The target was an archease domain-containing protein, addressed here with a 73-residue helical minibinder. The site was mostly a face of β-strands, combining exposed hydrophobic side chains with many acidic and a few basic ones.

Target sequence: MKKYEIVDGITSDVMFRAYGKTFEELIENSGEAMFSIVCDMEKVEDKEVLIVDVEGEDEKDLIHTWLSKLLTVIDTENMFFSKFKVLELDTDGEFRARVECHGEDVRSELILTIAKAVTYYKYSVERMKEPEEGWVATVVLDI

Starting binder: PTPEERFQAILALGRTDPPAFRKALRRLLGDILRGEGADYEAFLSILERLAAELYGRYPDEFDAHFTAVRKAQ

Predicted structure:
């Protein structure tokens, strides 16, 4: 009888797509998409507001940096968020966003999926023209 | 706690415990943004009074908080 066996073939990734008619809405909706995976977002109460500043090299990098910063914030501030509002956005020369993040301290009953990282695997941020003008981000989380 | 008691407690944190102060400001901002009528005025007054005493120590935090308040109007 062997003592144990390593089993192959289980993926530890989750993919989502987030959409926005504006780039501000893409920022907001991508945050919601990620937190809907990591926590029971419907139960997250709007108690505290944290203002998060992020910078990137372009639109694509700004979304990745934004989502990565939010994962860091979970670890450093012990908060989950359920609502996001872009207060300031600069995409002319510099790429910076200031975002109002609404939520509360982590409670054990809120925890669903632990995300280790926002990967670059199949990562994209693209301008859409059809069926409507807007933005789409495709994101894979390492869980 | 009364508005004055809350102001004094947060002010003390701002002088002695910056992480706790920042946490208290996050809660205060949430209260301001959800607040109506007299409650909104009381919460906003606390933020304004804290800034009068501590702006020099936490300028970026206060600027960001007042930006959020202004954008909500």
């Amino acid at each position: 009888m062997k003592k144990y066996e390593i089993v192959d073939g289980i993926t530890s990734d989750v993919m989502f797509r987030a959409y926005g008619k504006t780039f501000e809405e893409l920022i907001e909706n991508s945050g919601e998409a990620m937190f809907s995976i990591v926590c029971d977002m419907e139960k997250v109460e709007d108690k505290e507001v944290l203002i998060v500043d992020v910078e990137g090299e372009d639109e694509k990098d700004l979304i990745h940096t934004w989502l990565s910063k939010l994962l860091t914030v979970i670890d450093t501030e012990n908060m989950f968020f359920s609502k996001f509002k872009v207060l300031e956005l600069d995409t002319d020369g510099e790429f910076r966003a200031r975002v109002e993040c609404h939520g509360e301290d982590v409670r054990s009953e809120l925890i669903l999926t632990i995300a280790k990282a926002v990967t670059y695997y199949k990562y994209s941020v693209e301008r859409m023209k059809e069926p409507e003008e807007g933005w789409v981000a495709t994101v894979v989380l390492d869980i | 706690p009364t508005p004055e008691e809350r102001f004094q407690a947060i002010l003390a944190l701002g002088r002695t415990d910056p992480p706790a102060f920042r946490k208290a400001l996050r809660r205060l901002l949430g209260d301001i943004l959800r607040g109506e009528g007299a409650d909104y005025e009381a919460f906003l007054s606390i933020l304004e009074r804290l800034a009068a005493e501590l702006y020099g120590r936490y300028p970026d935090e206060f600027d960001a908080h007042f930006t959020a308040v202004r954008k909500a109007q």

All structures and binding effects described here were predicted by computation, and none was measured. Initially, binder helix 2 lay along target residues 46–51, while helix 4 reached target I51 and L87. Each candidate was built from, and compared with, the best design so far, termed the incumbent.

Candidate 1 combined R26→L and A68→I. Binder R26 had lain against target V49 and L50, with a backbone hydrogen bond to V49 and a salt bridge to E77; A68 had grazed target I51, L87 and E100. Following these mutations, predicted binding was far weaker, and no reliable pose emerged. Leucine cannot form the salt bridge, although crowding at position 68 may also have contributed.

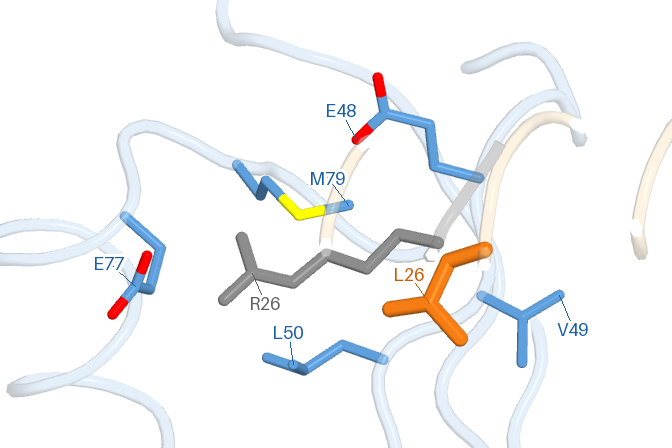
R26→L laid onto the earlier pose near target V49, L50 and E77, with the old side chain gray, the new one orange and target residues blue. Throughout, dashed lines are the polar contacts of just the one model drawn; the description keeps to bonds found in a majority of the models.

Candidate 2 carried R26→Y and R34→Q. Besides the E77 partner R26, this replaced binder R34, which had formed a salt bridge with target D46 and hydrogen bonds to the D46 and K47 backbone. The binder was modelled as holding the target far more loosely. Its placement was unresolved, plausibly because two positive charges facing acidic residues were gone.

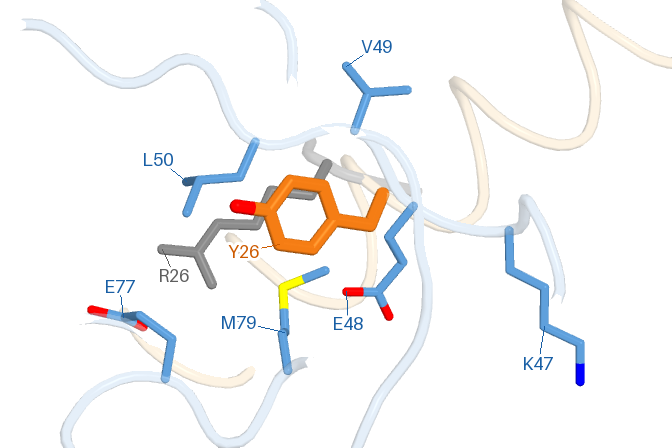
R26→Y laid onto the earlier pose beside target V49, L50 and E77.

Candidate 3 introduced R27→H, L33→V, T67→I and A68→L. Binder R27 had rested on target E48 and L33 on V49; T67 had brushed E88 and R98, and A68 was in only light contact. Given these mutations, the binder was expected to bind much worse. Without a dependable pose, the cause could not be assigned.

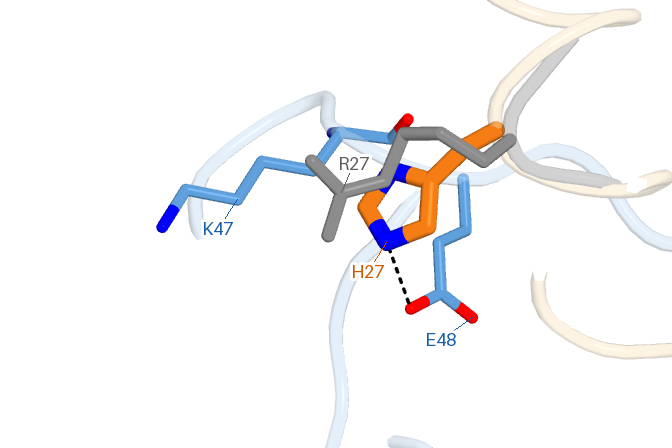
R27→H with target K47 and E48.

Candidate 4 paired L29→T with K71→E. Binder L29 had covered target V49 and I51, while K71 had touched target L87 and hydrogen-bonded to its backbone. Taken as a whole, the variant was predicted to bind less tightly than the incumbent. T29 reached only V49, E71 lost the hydrogen bond, and binder L33 left V49, although T67 gained contact with L87. Thinner hydrophobic cover was a plausible cause.

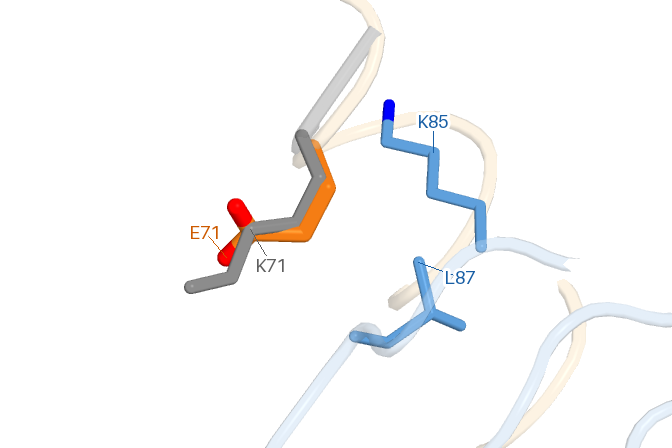
K71→E beside target K85 and L87.

Candidate 5 comprised L29→F, R34→K, H65→A and K71→R. The original residues had contacted, respectively, target V49 and I51, D46 and K47, I51 (faintly), and L87. Against this target, the variant was computed to be a far worse binder. No trustworthy pose was obtained. Charge was conserved at 34 and 71, so side-chain shape may have mattered.

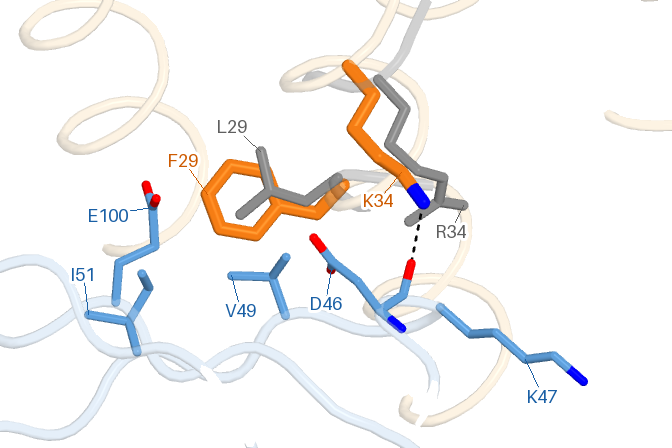
R34→K and L29→F near target D46, K47, V49 and I51.

Candidate 6 carried F43→L and T67→H. Binder F43, in helix 3, had no persistent target contact, and T67 had only skimmed target E88 and R98. The result was a predicted gain in affinity, and this became the incumbent. H67 lay against both residues and hydrogen-bonded to R98; binder A68 gained contact with target E100, while K71 lost its hydrogen bond. Histidine's longer reach and polar ring probably suited this charged patch, though an indirect effect of L43, still away from the target, was not excluded.

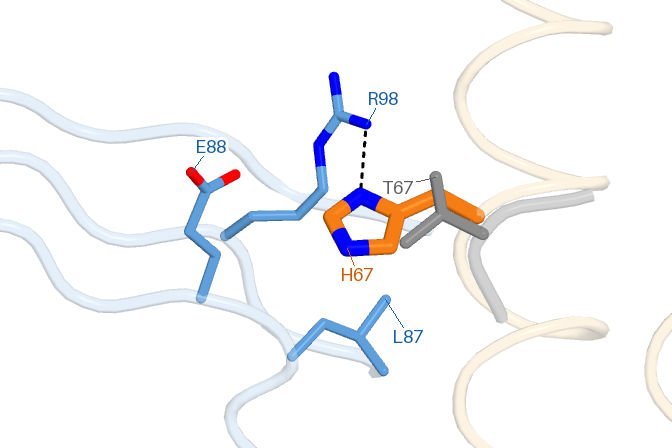
T67→H with target L87, E88 and R98.

Candidate 7 combined R27→H and G30→A. In the incumbent, R27 had rested on target K47 and E48, and G30 had hardly reached K47 and V49. With these mutations, the binder was predicted to bind less tightly. H27 hydrogen-bonded to E48 and the K47 backbone, and A30 touched both residues, while binder L33 lost V49. These mostly added contacts did not explain the decline.

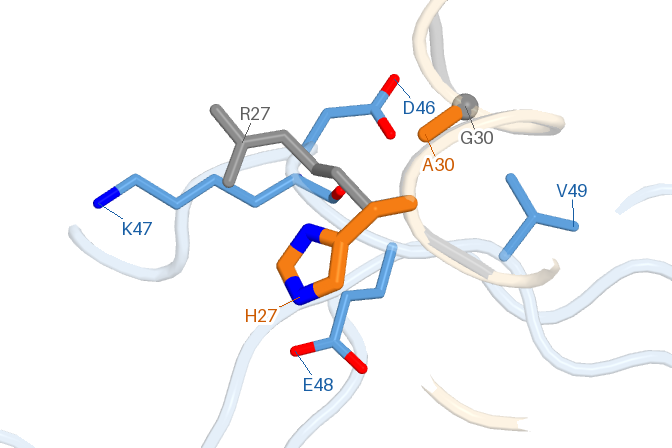
R27→H and G30→A along target D46 to V49.

Candidate 8 carried R26→Y and K71→Q, replacing the binder's partners for target E77 and L87. Modelled binding was far looser, with no credible pose. R34 was intact this time, strengthening the suspicion that position 26 needed arginine.

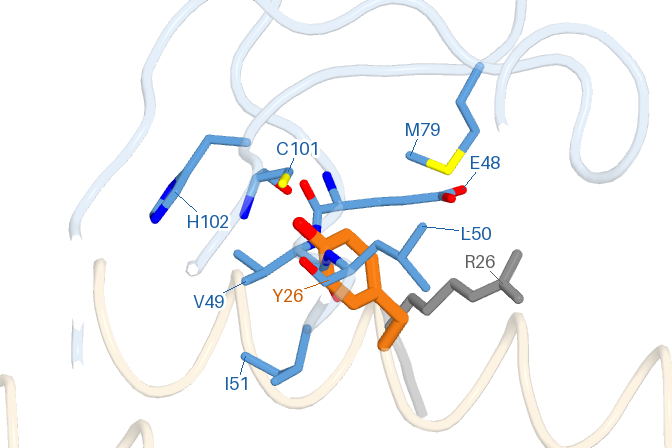
R26→Y laid onto the earlier pose near target V49, L50 and M79.

Candidate 9 introduced R27→H, G30→A, G35→A and K71→A. R27 and G30 had faced the stretch around target K47, loop residue G35 had no lasting contact, and K71 had leaned on target L87. So mutated, the binder was expected to bind better, and it became the incumbent, retaining L43 and H67. H27 hydrogen-bonded to the K47 backbone and touched E48, and A30 met both. A35 stayed off the target, A71 merely grazed K85 and L87, and the binder's L33 and A68 lost contacts. Only G35→A and K71→A distinguished this from candidate 7, so one or both made the difference, perhaps by stiffening the loop or removing a lysine near target K85.

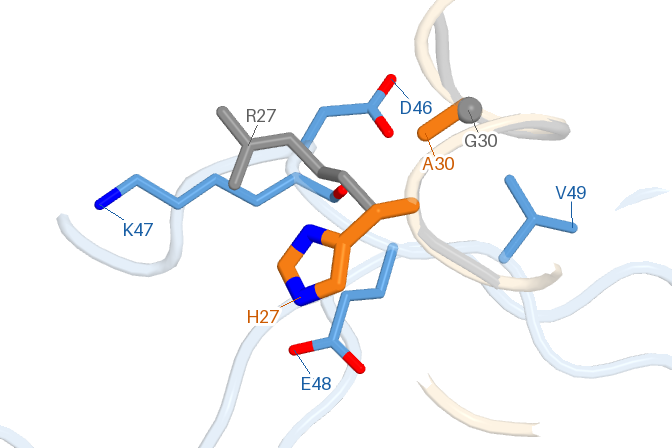
R27→H and G30→A beside target D46, K47, E48 and V49.

Candidate 10 comprised K23→H, H27→W, A64→D and H67→D. Binder K23 had formed salt bridges with target E48 and D105, H27 had bonded to the K47 backbone, A64 had sat on I51, and H67 had engaged L87, E88 and R98. Considered together, the mutations were predicted to weaken binding greatly. The pose was indeterminate; lost salt bridges and new carboxylates near target I51 and E88 were all possible causes.

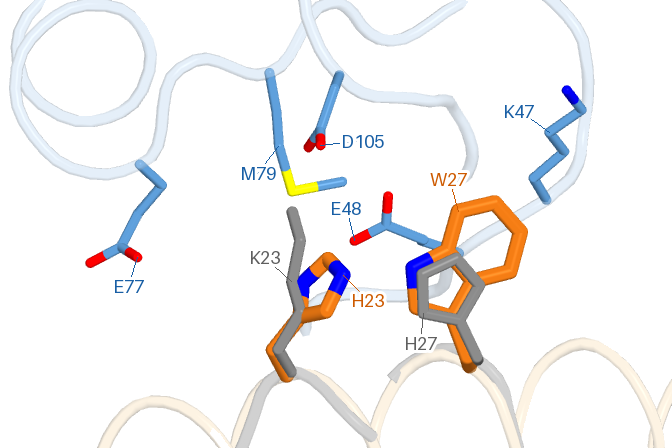
K23→H and H27→W laid onto the earlier pose near target K47, E48 and D105.

Candidate 11 carried F7→Y and A12→R, at helix 1 positions without sustained target contact. The variant was computed to be about as good a binder as the incumbent, which was kept. Neither new residue engaged the target, consistent with the unchanged outcome.

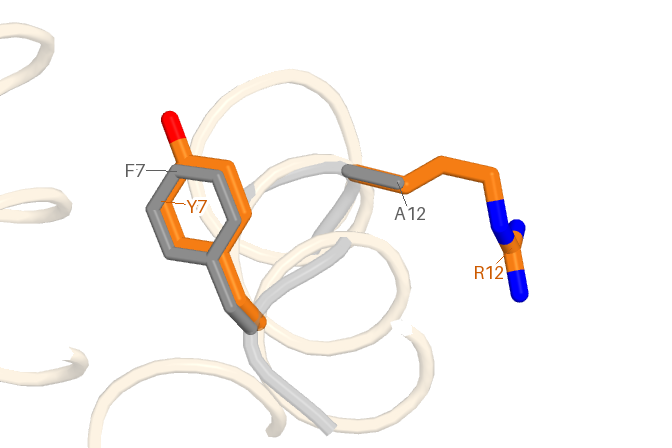
F7→Y and A12→R, with no target residue close enough to be drawn.

Candidate 12 paired L29→V with A71→K. L29 had spanned target V49 and I51, and A71 had lightly touched K85 and L87. A large loss of affinity was predicted. V29 no longer reached I51 and binder A30 lost target K47, despite new contacts from K71 to L87, H27 to K47 and R34 to D46. Like threonine, valine was probably too short, though the restored lysine may have shared responsibility.

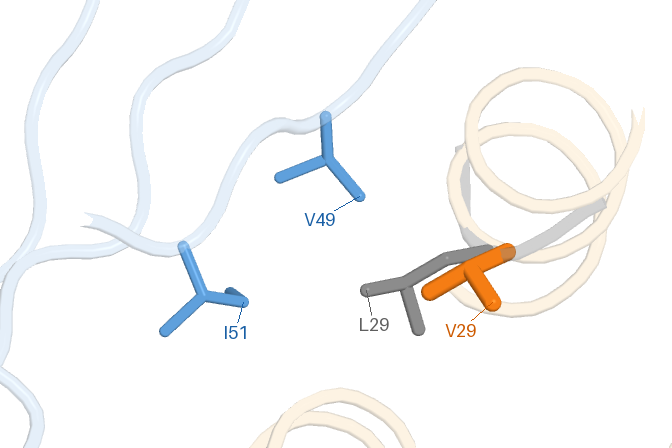
L29→V with target V49 and I51.

Candidate 13 combined A30→V and H67→F. A30 had fitted against target K47 and E48, and H67 had contacted L87 and E88 and hydrogen-bonded to R98. After these mutations, predicted binding was much weaker. V30 touched K47 and V49 instead, F67 met all three neighbours without the hydrogen bond, and binder R34 gained a salt bridge to target D46. Branched valine may have fitted poorly so near the strand, and phenylalanine offered the charged patch no polar group.

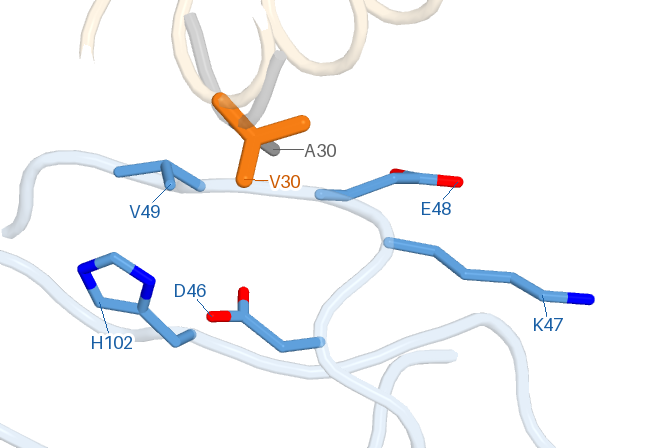
A30→V near target K47, E48 and V49.

Candidate 14 carried H27→R, A30→G, H67→F and A71→K. H27 and A30 had engaged target K47 and E48, H67 had bonded to R98, and A71 had skimmed K85 and L87. The binder was modelled as binding more loosely. R27 and G30 scarcely reached the strand, F67 again lacked the hydrogen bond, and binder R26 lost target E48. Contacts restored by K71, L33 and R34 apparently did not compensate.

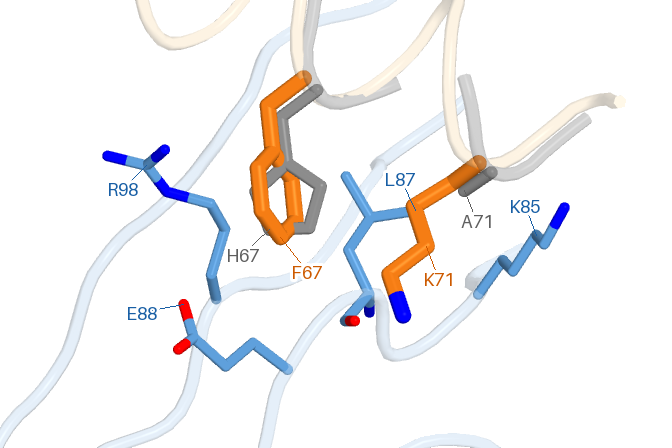
H67→F and A71→K beside target K85, L87, E88 and R98.

Candidate 15 introduced K23→Q, L29→Q, L33→F and A68→K. K23 had paired with target E48 and D105, L29 had covered V49 and I51, and L33 and A68 had made glancing contacts, including with E100. With this set, the binder was expected to bind far worse. No convincing pose was found, conceivably because salt bridges and hydrophobic cover were removed together.

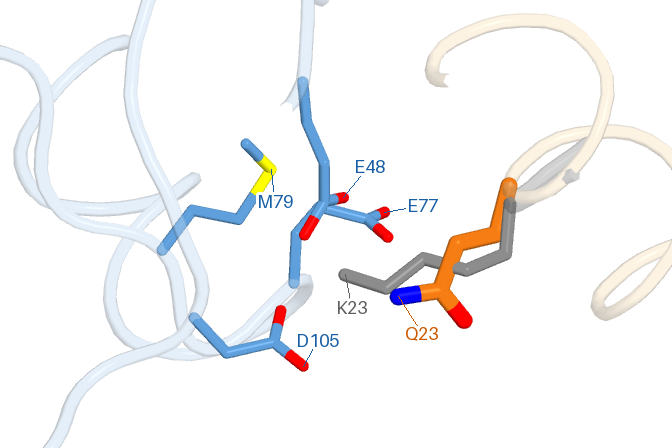
K23→Q laid onto the earlier pose near target E48 and D105.

Candidate 16 comprised L33→M, D63→E, A64→G and A71→K. A64 had rested on target I51, whereas L33 had only brushed V49, E100 and H102, D63 had grazed R98, and A71 had skimmed K85 and L87. Overall, the variant was predicted to bind far less tightly. M33 reached E100, E63 formed a salt bridge with R98 and K71 touched L87, but G64 nearly lost I51. Glycine may have both uncovered I51 and destabilized helix 4.

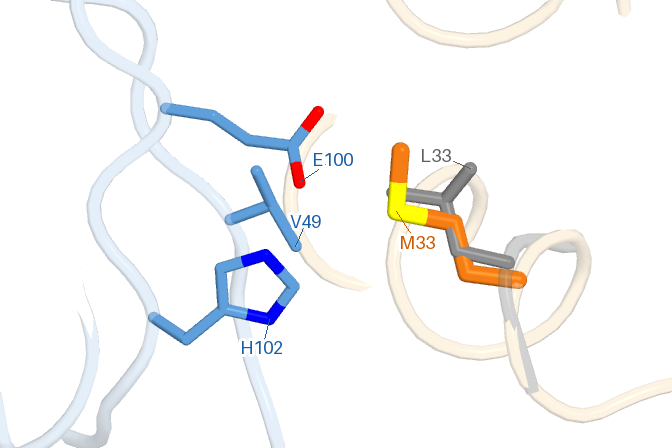
L33→M with target V49, E100 and H102.

Candidate 17 carried R26→F and H27→N. R26 had run along target E48, V49 and L50 and paired with E77, while H27 had bonded to the K47 backbone. The variant was computed to be a much worse binder. As with every replacement of R26, no reliable pose emerged, suggesting again that the charge mattered.

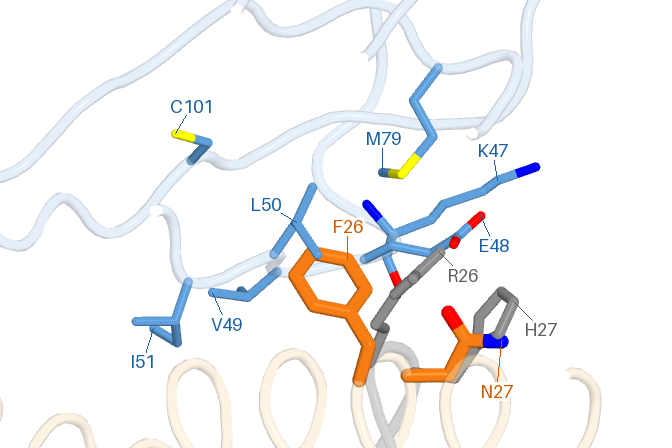
R26→F and H27→N laid onto the earlier pose along target K47 to I51.

The best design overall was candidate 9, carrying R27→H, G30→A, G35→A, F43→L, T67→H and K71→A. It was predicted to bind far better than the starting binder, with a confidently modelled interface.

Final binder: PTPEERFQAILALGRTDPPAFRKALRHLLADILRAEGADYEALLSILERLAAELYGRYPDEFDAHFHAVRAAQ

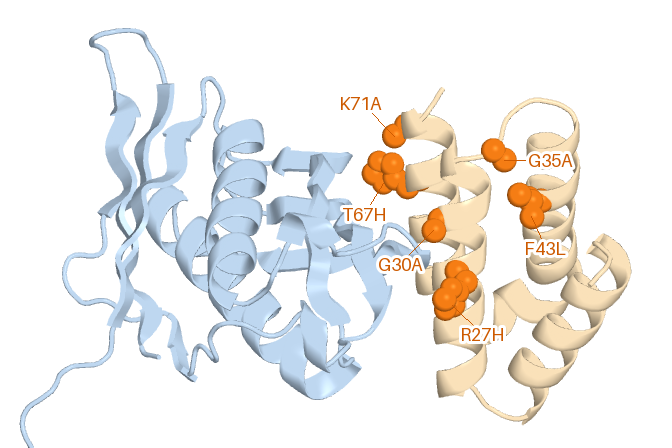
The final complex, with the target pale blue, the binder pale orange and side chains that differ from the start as orange spheres.

No mutation was tested singly, so the preferences of individual positions remained inferences. The predictions favored positive side chains facing the target's acidic residues: binder K23 at E48 and D105, R26 at E77, and R34 by the D46 backbone, with R26 also making a backbone hydrogen bond to V49. Target V49 and I51 were best covered by leucine at binder position 29, with alanine at 64 on I51. Histidine at 67 suited the target's E88 and R98 patch. H27 and A30 fitted target K47 and E48, but came out ahead only alongside A35 and A71. The predictions disfavored candidates that replaced R26 or L29, enlarged A30 or A68, put glycine or aspartate at 64, gave up H67, or restored lysine at 71. New contacts elsewhere did not offset such changes.